Q: The target is a sporulation protein from Domibacillus aminovorans: MIRVFRSLIGSVSGKASINLTLDTNEFLPGEKVNGYFSIKGGSFKQQLNRLECDLVVTGKQKQAEELIGEGITILTSRSIDPHASSRIPFTFQLPNGLTPSSNVCQYRFRTKLTFSNGDKRVDHDQIKILTSKTENISS

The starting minibinder is: MSVEDRSEQLIRETVIGEDEEIELTLYRFYQDGKAHYDVAVAMKGLSPEKKAAFLEKLRRILEEAEAEAAQ

A model of the two together, with the target as the first chain:
Amino acid sequence: MIRVFRSLIGSVSGKASINLTLDTNEFLPGEKVNGYFSIKGGSFKQQLNRLECDLVVTGKQKQAEELIGEGITILTSRSIDPHASSRIPFTFQLPNGLTPSSNVCQYRFRTKLTFSNGDKRVDHDQIKILTSKTENISS
Amino acid sequence: MSVEDRSEQLIRETVIGEDEEIELTLYRFYQDGKAHYDVAVAMKGLSPEKKAAFLEKLRRILEEAEAEAAQ
């Protein structure tokens, strides 16, 4: 529902929209995240330049962001026709020692789409890091 | 509203140094019947300047490969 709503808003703005779709939104530390970027064309054809996706964490100070692990940069020559859909695979290796999500430790993927003309779109997708237990796999 | 840009992973490589790590994943996709290539890069430990230089080199390599594929 929210993903469909964001896509509709993007179409109204006339610029392409970007959304990260994940197989799940809860992970153990050290897990590999899989999904794809879904790009919805706007009112005109746009040439893509690159995507940048970083895992960021914020604490009680919502303005303070810290990058976690290495971000993903995708160099692409794709174009997106008006109102068309495009998918780009996403894979991200979570570090092993992540602190579980809490009121003071909130993780999200920050996605920046840059078009060839220099325009940018930014999207945020919150995820939850679970407590790391070896027995979780055995239970 | 058909989408032709489903990507196929061709290569994944990781280069690990003492404090630097680079992981590359090469994808092929088709657009308008022509092969195109995306590269996903994760770089740990590199300075912003080194990251930018590496990405610039990768961009040039991909552009050359796509120009050859267009023959």
């Amino acid at each position: 529902m929210i993903r469909v709503f964001r896509s509709l808003i993007g179409s109204v703005s006339g610029k392409a929209s970007i959304n990260l779709t994940l197989d799940t939104n809860e992970f153990l530390p050290g897990e590999k995240v899989n999904g794809y970027f879904s790009i919805k064309g706007g009112s005109f054809k746009q040439q893509l330049n690159r995507l940048e996706c970083d895992l960021v964490v914020t604490g009680k100070q919502k303005q303070a962001e810290e990058l976690i692990g290495e971000g993903i940069t995708i160099l692409t020559s794709r174009s997106i026709d008006p109102h068309a859909s495009s998918r780009i695979p996403f894979t991200f290796q979570l570090p092993n020692g992540l602190t579980p999500s809490s009121n003071v430790c909130q993780y999200r993927f920050r996605t920046k789409l840059t078009f060839s003309n220099g325009d940018k779109r930014v999207d945020h997708d919150q995820i939850k890091i679970l407590t790391s237990k070896t027995e979780n796999i055995s239970s | 509203m058909s989408v032709e840009d489903r990507s196929e992973q061709l290569i994944r490589e990781t280069v690990i140094g003492e404090d630097e790590e680079i992981e590359l994943t090469l994808y092929r996709f088709y657009q308008d019947g022509k092969a195109h290539y995306d590269v996903a890069v994760a770089m740990k430990g590199l300075s912003p300047e080194k990251k930018a230089a590496f990405l610039e080199k990768l961009r040039r390599i991909l552009e050359e490969a796509e120009a050859e594929a267009a023959q």

A: All structures and binding effects here come from prediction, so they are presumably reasonable guesses, but none is a measurement.

Q: The first candidate is Asp5Arg + Ser7Asn + Ala40Ile, changing the binder's first helix and second strand. What do the original residues touch, and how does it fare?

A: The starting design has no reliable placement on the target, so their contacts are unknown. The candidate is a poorer predicted binder. Its placement is also uncertain, and no single mutation can be blamed.

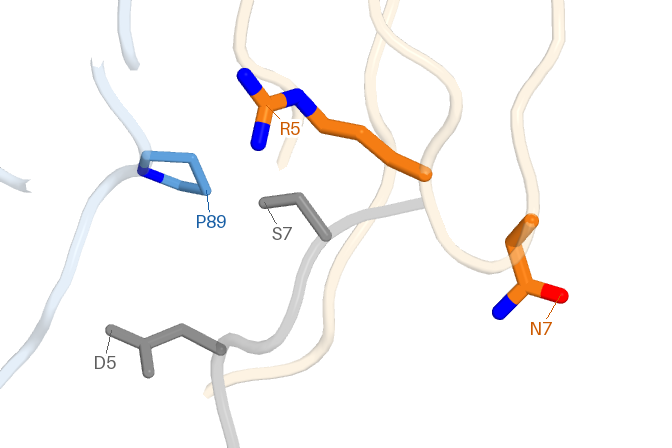
Asp5Arg and Ser7Asn near target Pro89, with the old binder laid onto the new pose, old side chains in gray, new ones in orange and target residues in blue. In every panel, a dashed line is a polar contact in that particular model; the text follows the consensus of the predictions, so the two can differ.

Q: What about Ala40Leu alone, enlarging a second-strand residue with no known partner?

A: This too is a poorer predicted binder, with no settled position. Extra bulk may be unwelcome here, but there are no contacts to confirm that.

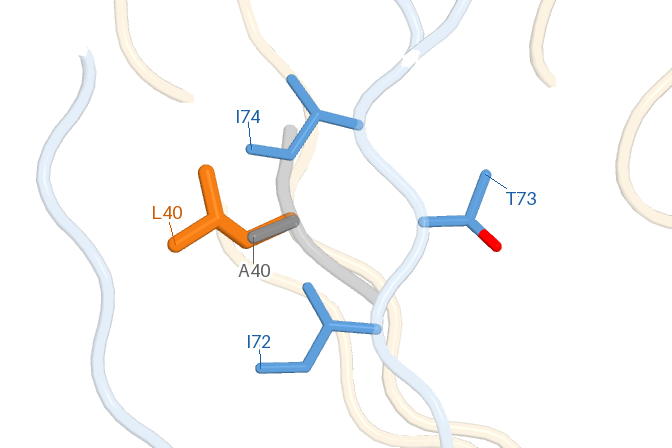
Ala40Leu with target Ile72, Thr73 and Ile74.

Q: And Asp5Gln + Ala40Leu + Arg59Gln, which also removes a charge from each helix?

A: None of the old residues has an assignable contact. The combination is a poorer predicted binder and remains unplaced. Ala40Leu is unfavorable by itself, so little can be inferred about the glutamines.

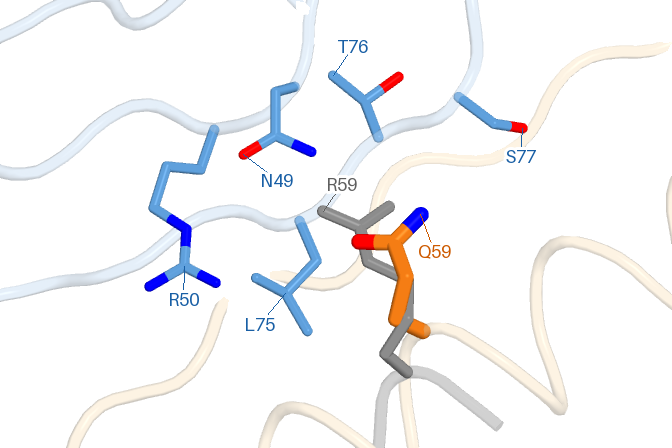
Arg59Gln with target Asn49, Arg50, Leu75, Thr76 and Ser77.

Q: Val39Trp puts a large aromatic ring on the second strand. What happens?

A: The valine's partners are unknown, and predicted binding stays about the same. The tryptophan brings no defined interface, so the starting design remains the parent sequence.

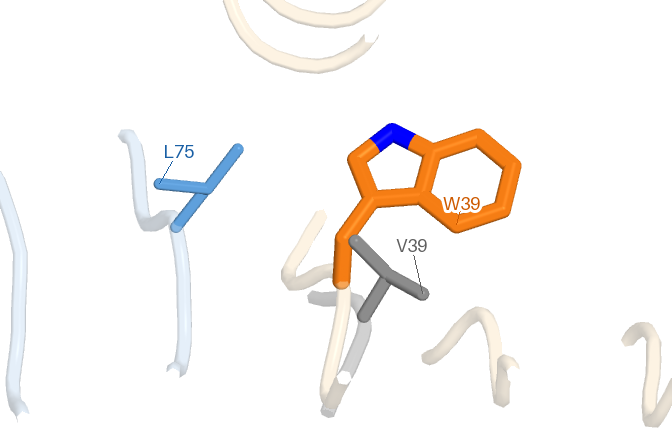
Val39Trp beside target Leu75.

Q: Next is Gln31Ala + Leu55Glu + Glu66Asp, in the first strand and second helix, again without known contacts.

A: The result is a poorer predicted binder that cannot be located reliably. A charge in place of Leu55 could disturb hydrophobic packing, though that is only a guess among three changes.

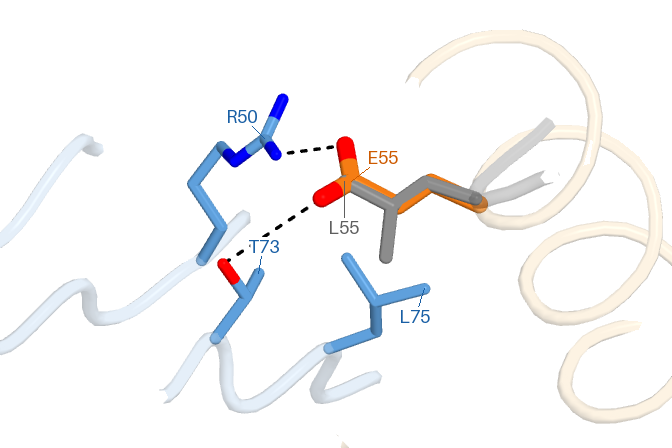
Leu55Glu with target Arg50, Thr73 and Leu75.

Q: Does trimming the second strand's lysine, Lys44Ala, matter?

A: The lysine has no established partner, and the candidate is a comparable predicted binder. With the arrangement still unresolved, this says little about what the position needs.

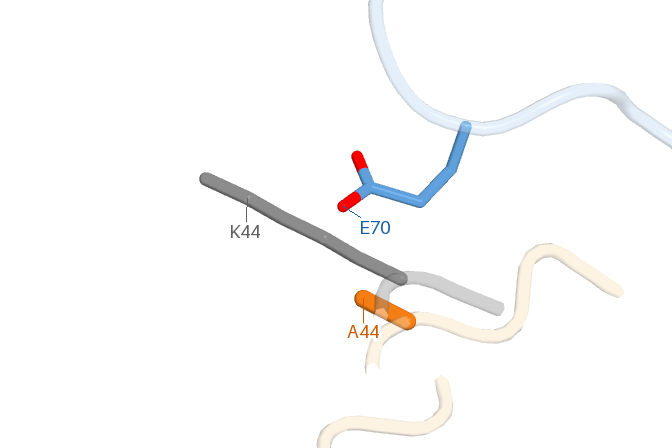
Lys44Ala near target Glu70.

Q: How about Glu21Leu, making a first-strand residue of unknown contacts hydrophobic?

A: That gives a poorer predicted binder. No trustworthy interface appears to explain why.

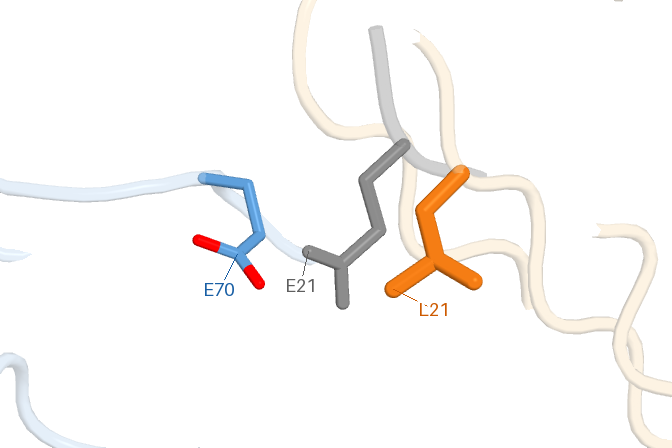
Glu21Leu near target Glu70.

Q: Asp38Met replaces a short acid on the second strand with a long, nonpolar side chain. How does it do?

A: What the aspartate touches is undetermined at this stage. The methionine version is a poorer predicted binder, still unplaced. The position may prefer something small or polar.

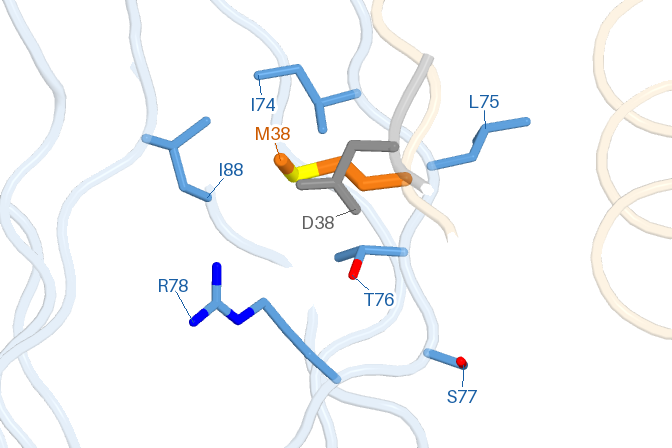
Asp38Met with target Ile74 through Arg78 and Ile88.

Q: And Met1Leu, at the binder's amino terminus, where no contact is established?

A: Conservative as the swap is, it makes a poorer predicted binder. The structure is too uncertain to supply a reason.

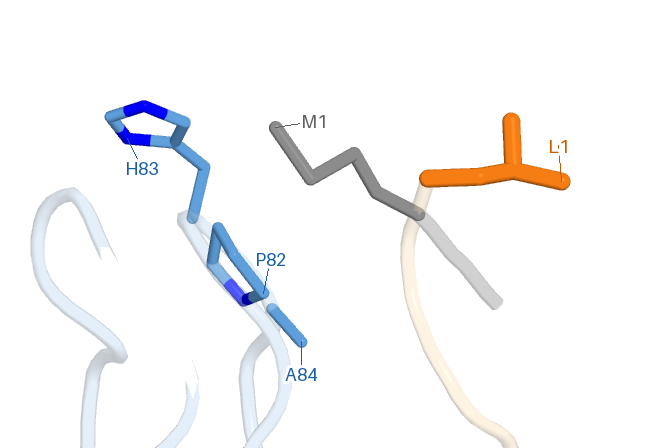
Met1Leu near target Pro82, His83 and Ala84.

Q: What does Phe29Asn do on the first strand?

A: The phenylalanine's partners cannot be identified yet. A poorer predicted binder results, again without a dependable position. Losing the ring might cost packing within the binder or against the target.

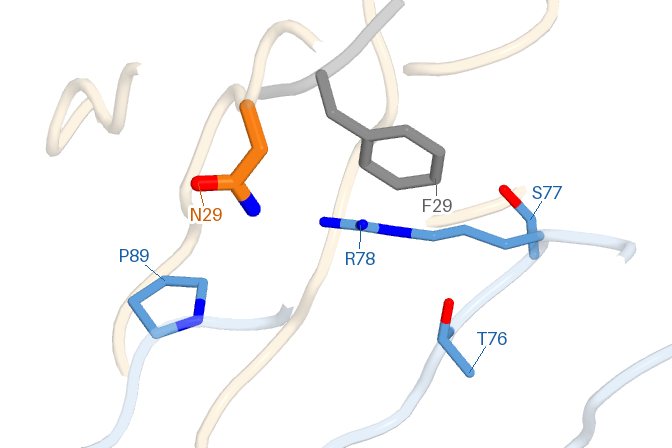
Phe29Asn with target Thr76, Ser77, Arg78 and Pro89.

Q: Asp5Trp + Ser7Trp + Gln31Thr adds two large rings to the first helix and shortens a strand residue. What follows?

A: The old residues have no known contacts, and the candidate is neither a better nor a poorer predicted binder. The added hydrophobic surface yields no definite interface, and the parent sequence is unchanged.

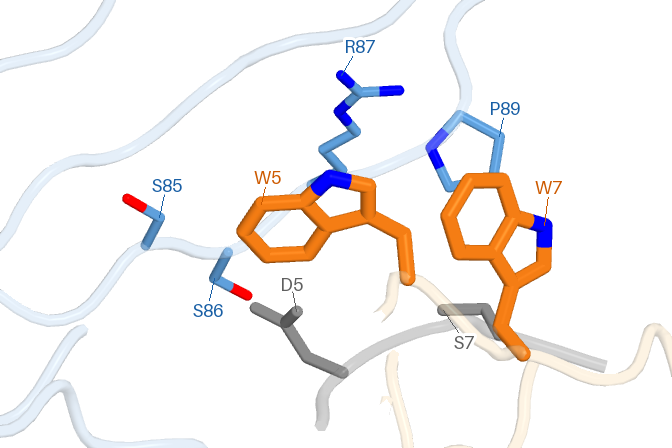
Asp5Trp and Ser7Trp near target Ser85, Ser86, Arg87 and Pro89, with the old binder laid onto the new pose.

Q: Tyr37Phe removes just a hydroxyl from a second-strand residue with no known partners. What is the effect?

A: It is a better predicted binder and becomes the parent sequence. The binder now takes a defined position, with its second strand along the target strand containing Leu75. Phe37 itself only grazes target Leu75, Thr76 and Ser77, so direct contact hardly explains the gain. A fully nonpolar ring may sit better within the binder and steady that strand.

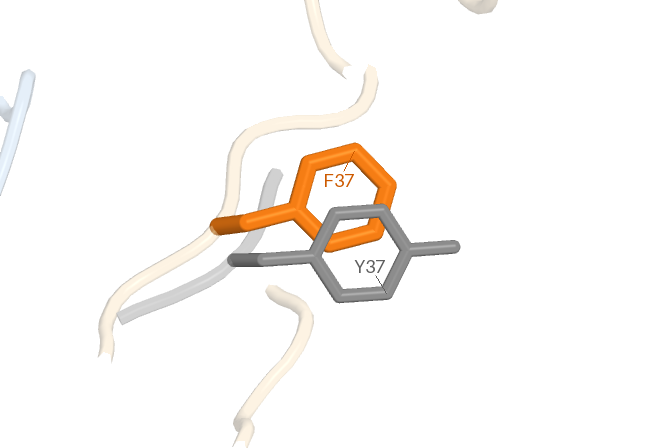
Tyr37Phe, with no target residue close enough to be drawn.

Q: What if that light contact with target Leu75, Thr76 and Ser77 is left to a polar side chain, through Phe37Gln?

A: The candidate is a poorer predicted binder, and the defined placement is lost. Both tyrosine and glutamine fare worse than phenylalanine, suggesting that this position needs a nonpolar side chain.

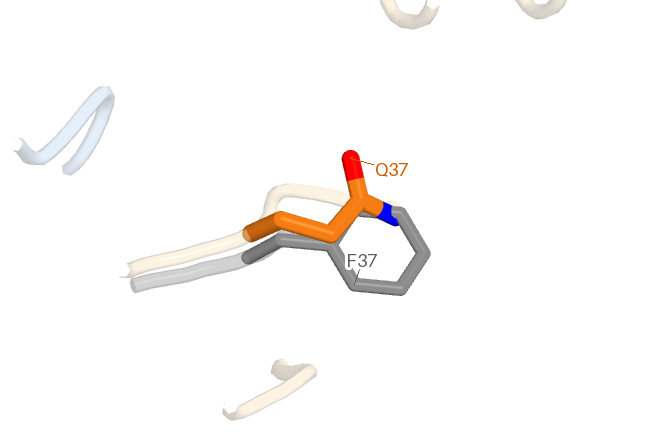
Phe37Gln, with no target residue near enough to appear.

Q: Now Ser7Leu + Gln31Glu + Asp32Asn. What do those residues do in the parent sequence?

A: Binder Ser7 hydrogen-bonds to target Arg78, Gln31 hydrogen-bonds to both the backbone and side chain of target Ser79, and loop residue Asp32 lies near the like-charged target Asp81. The candidate is a far poorer predicted binder and has no reliable placement. Removing the possible repulsion at position 32 does not save it. Disrupted hydrogen bonds are a plausible cause, but the three effects cannot be separated.

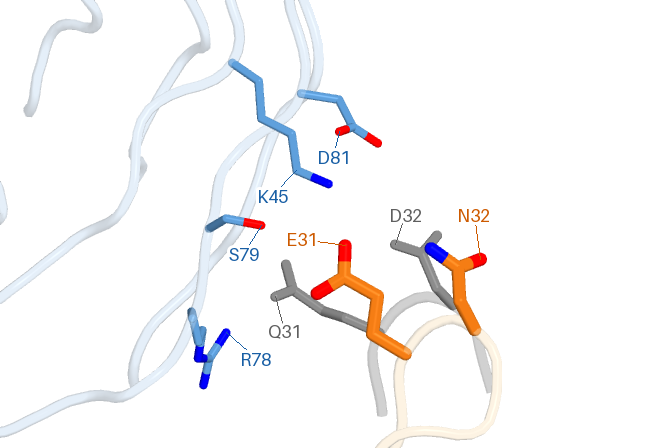
Gln31Glu and Asp32Asn with target Lys45, Arg78, Ser79 and Asp81.

Q: His36Lys changes a second-strand residue that hydrogen-bonds to target Ser77. How does that turn out?

A: It makes a better predicted binder and is carried forward alongside Phe37. Lys36 merely brushes Ser77. Elsewhere, binder Ser7 comes to rest against target Pro89, while binder Leu62 loses contact with target Leu75. These contacts do not clearly explain the gain, although a flexible lysine may let the binder settle differently.

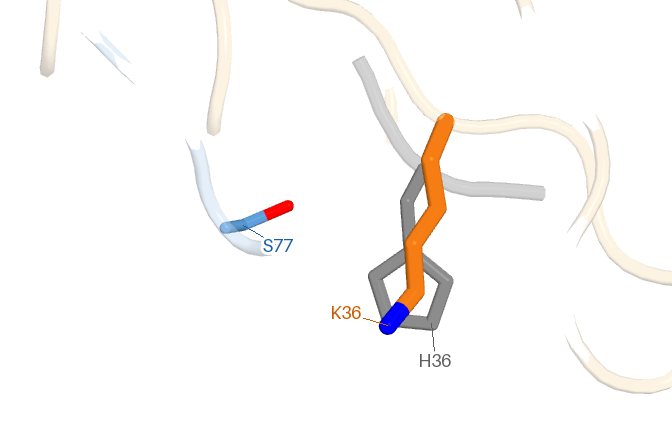
His36Lys beside target Ser77.

Q: What about Gly17Asp + Val39Ala + Ala42Arg?

A: Binder Gly17, in a loop, has no persistent target contact. On the second strand, Val39 forms a backbone hydrogen bond with target Leu75 and also nestles against it, while Ala42 just skims target Gly71. The candidate is a similar predicted binder, so the parent sequence stays.

Asp17 finds no steady partner, and Ala39 keeps the backbone bond but loses the packing. Arg42 lies against target Ile72 and hydrogen-bonds to the backbones of target Glu70 and Thr91, as well as the Thr91 side chain. Binder Asp32 gains a salt bridge to target Lys45, Lys36 bonds to the target Ser77 backbone, and Leu62 returns to target Leu75, while Ser7 loses its contacts. The arginine's gains may be offset by losses such as the valine's packing.

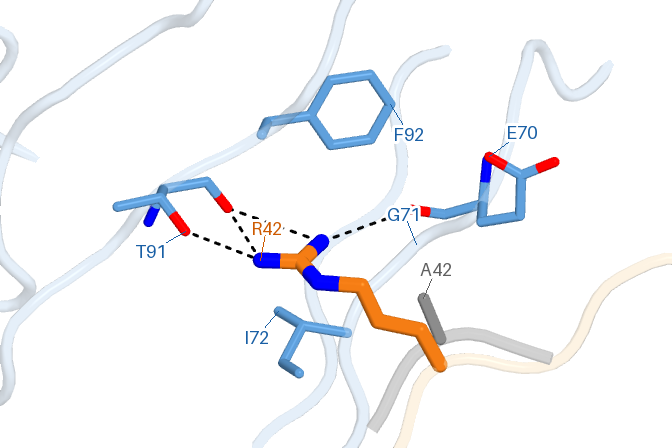
Ala42Arg with target Glu70, Gly71, Ile72, Thr91 and Phe92.

Q: What does Gln31Glu do alone, given that the glutamine currently hydrogen-bonds to the backbone of target Ser79?

A: It is a poorer predicted binder, and its position becomes uncertain. Glutamine's amide can donate a hydrogen bond to a backbone carbonyl, whereas charged glutamate cannot, which may be the reason. This mutation could also account for part of the earlier drop with Ser7Leu + Gln31Glu + Asp32Asn.

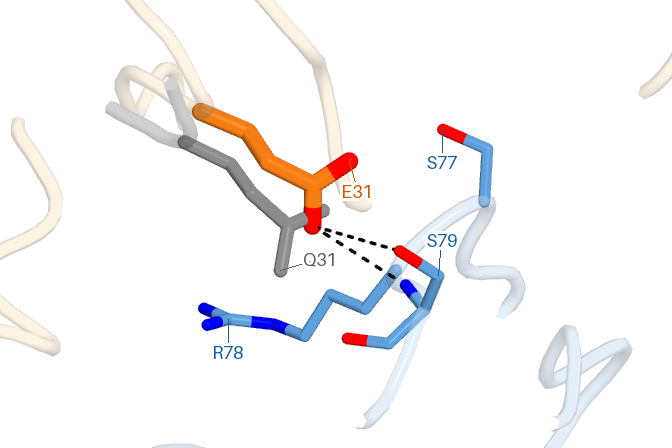
Gln31Glu with target Ser77, Arg78 and Ser79.

Q: And Ser7Ala + Asp38Ser + Ala42Arg?

A: Binder Ser7 hydrogen-bonds to target Arg78 and rests on Pro89. Asp38 touches and hydrogen-bonds to target Thr76 and forms a salt bridge with Arg78, while Ala42 has only its faint contact with target Gly71. This candidate is a far better predicted binder and becomes the parent sequence.

Ala7 has no lasting target contact. Ser38 keeps both interactions with Thr76 but gives up the salt bridge. Arg42 again lies against target Ile72 and bonds to Glu70 and Thr91. Binder Asp32 pairs with target Lys45 and Lys36 bonds to the target Ser77 backbone, while binder Tyr27 leaves target Pro89. Binder Arg12 also no longer sits near the like-charged target Lys32.

Arginine's long stem and several hydrogen-bond donors plausibly anchor this end of the strand, this time with Val39 intact. Since it is never tested alone, the credit belongs to the three mutations together.

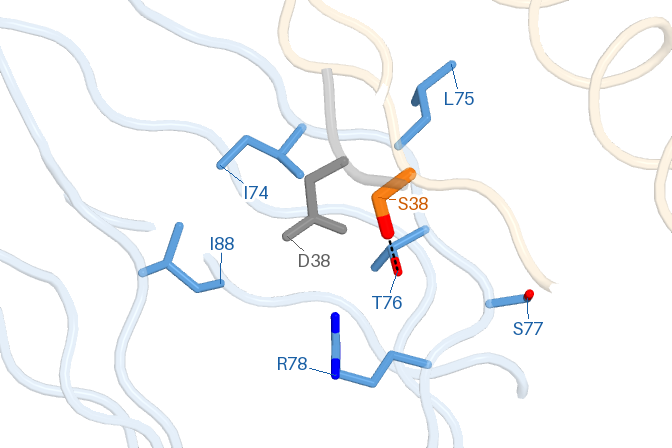
Asp38Ser with target Ile74 through Arg78 and Ile88.

Q: Which design is the best overall?

A: That last candidate, which carries Ser7Ala + His36Lys + Tyr37Phe + Asp38Ser + Ala42Arg. It is a far better predicted binder than the start, and its modelled interface is confident.

Its sequence is: MSVEDRAEQLIRETVIGEDEEIELTLYRFYQDGKAKFSVAVRMKGLSPEKKAAFLEKLRRILEEAEAEAAQ

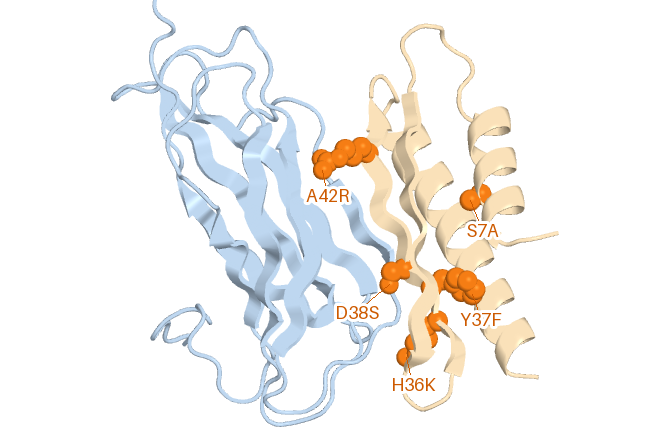
The whole final complex, with the target in pale blue, the binder in pale orange and the side chains that differ from the start as orange spheres.

Q: What does this target want from a binder?

A: The predictions favor a strand paired with the target's own, with binder Val39 and Val41 making backbone hydrogen bonds to target Leu75 and Thr73. Hydrophobic side chains cover that stretch: Val39, Leu55 and Leu58 all meet target Leu75, and Leu55 also reaches Thr73. Phenylalanine is preferred at binder position 37, probably as internal support.

Polar contacts surround this center. The best design has a long hydrogen-bond donor, Arg42, reaching target Glu70 and Thr91 across Ile72, and a small polar Ser38 at target Thr76. Binder Lys36 and Glu66 bond to target Ser77, and Arg59 to the backbones of target Asn49 and Thr76. At the far end, the binder's neutral Gln31 bonds to target Ser79, Asp32 pairs with target Lys45, and Phe29 leans on target Arg78, with which a salt bridge appears unnecessary.

The predictions argue against an acid at binder position 31 and a polar group at 37. More tentatively, because those comparisons lack a defined interface, they disfavor methionine at 38, a bulky hydrophobic residue at 40 and loss of the ring at 29.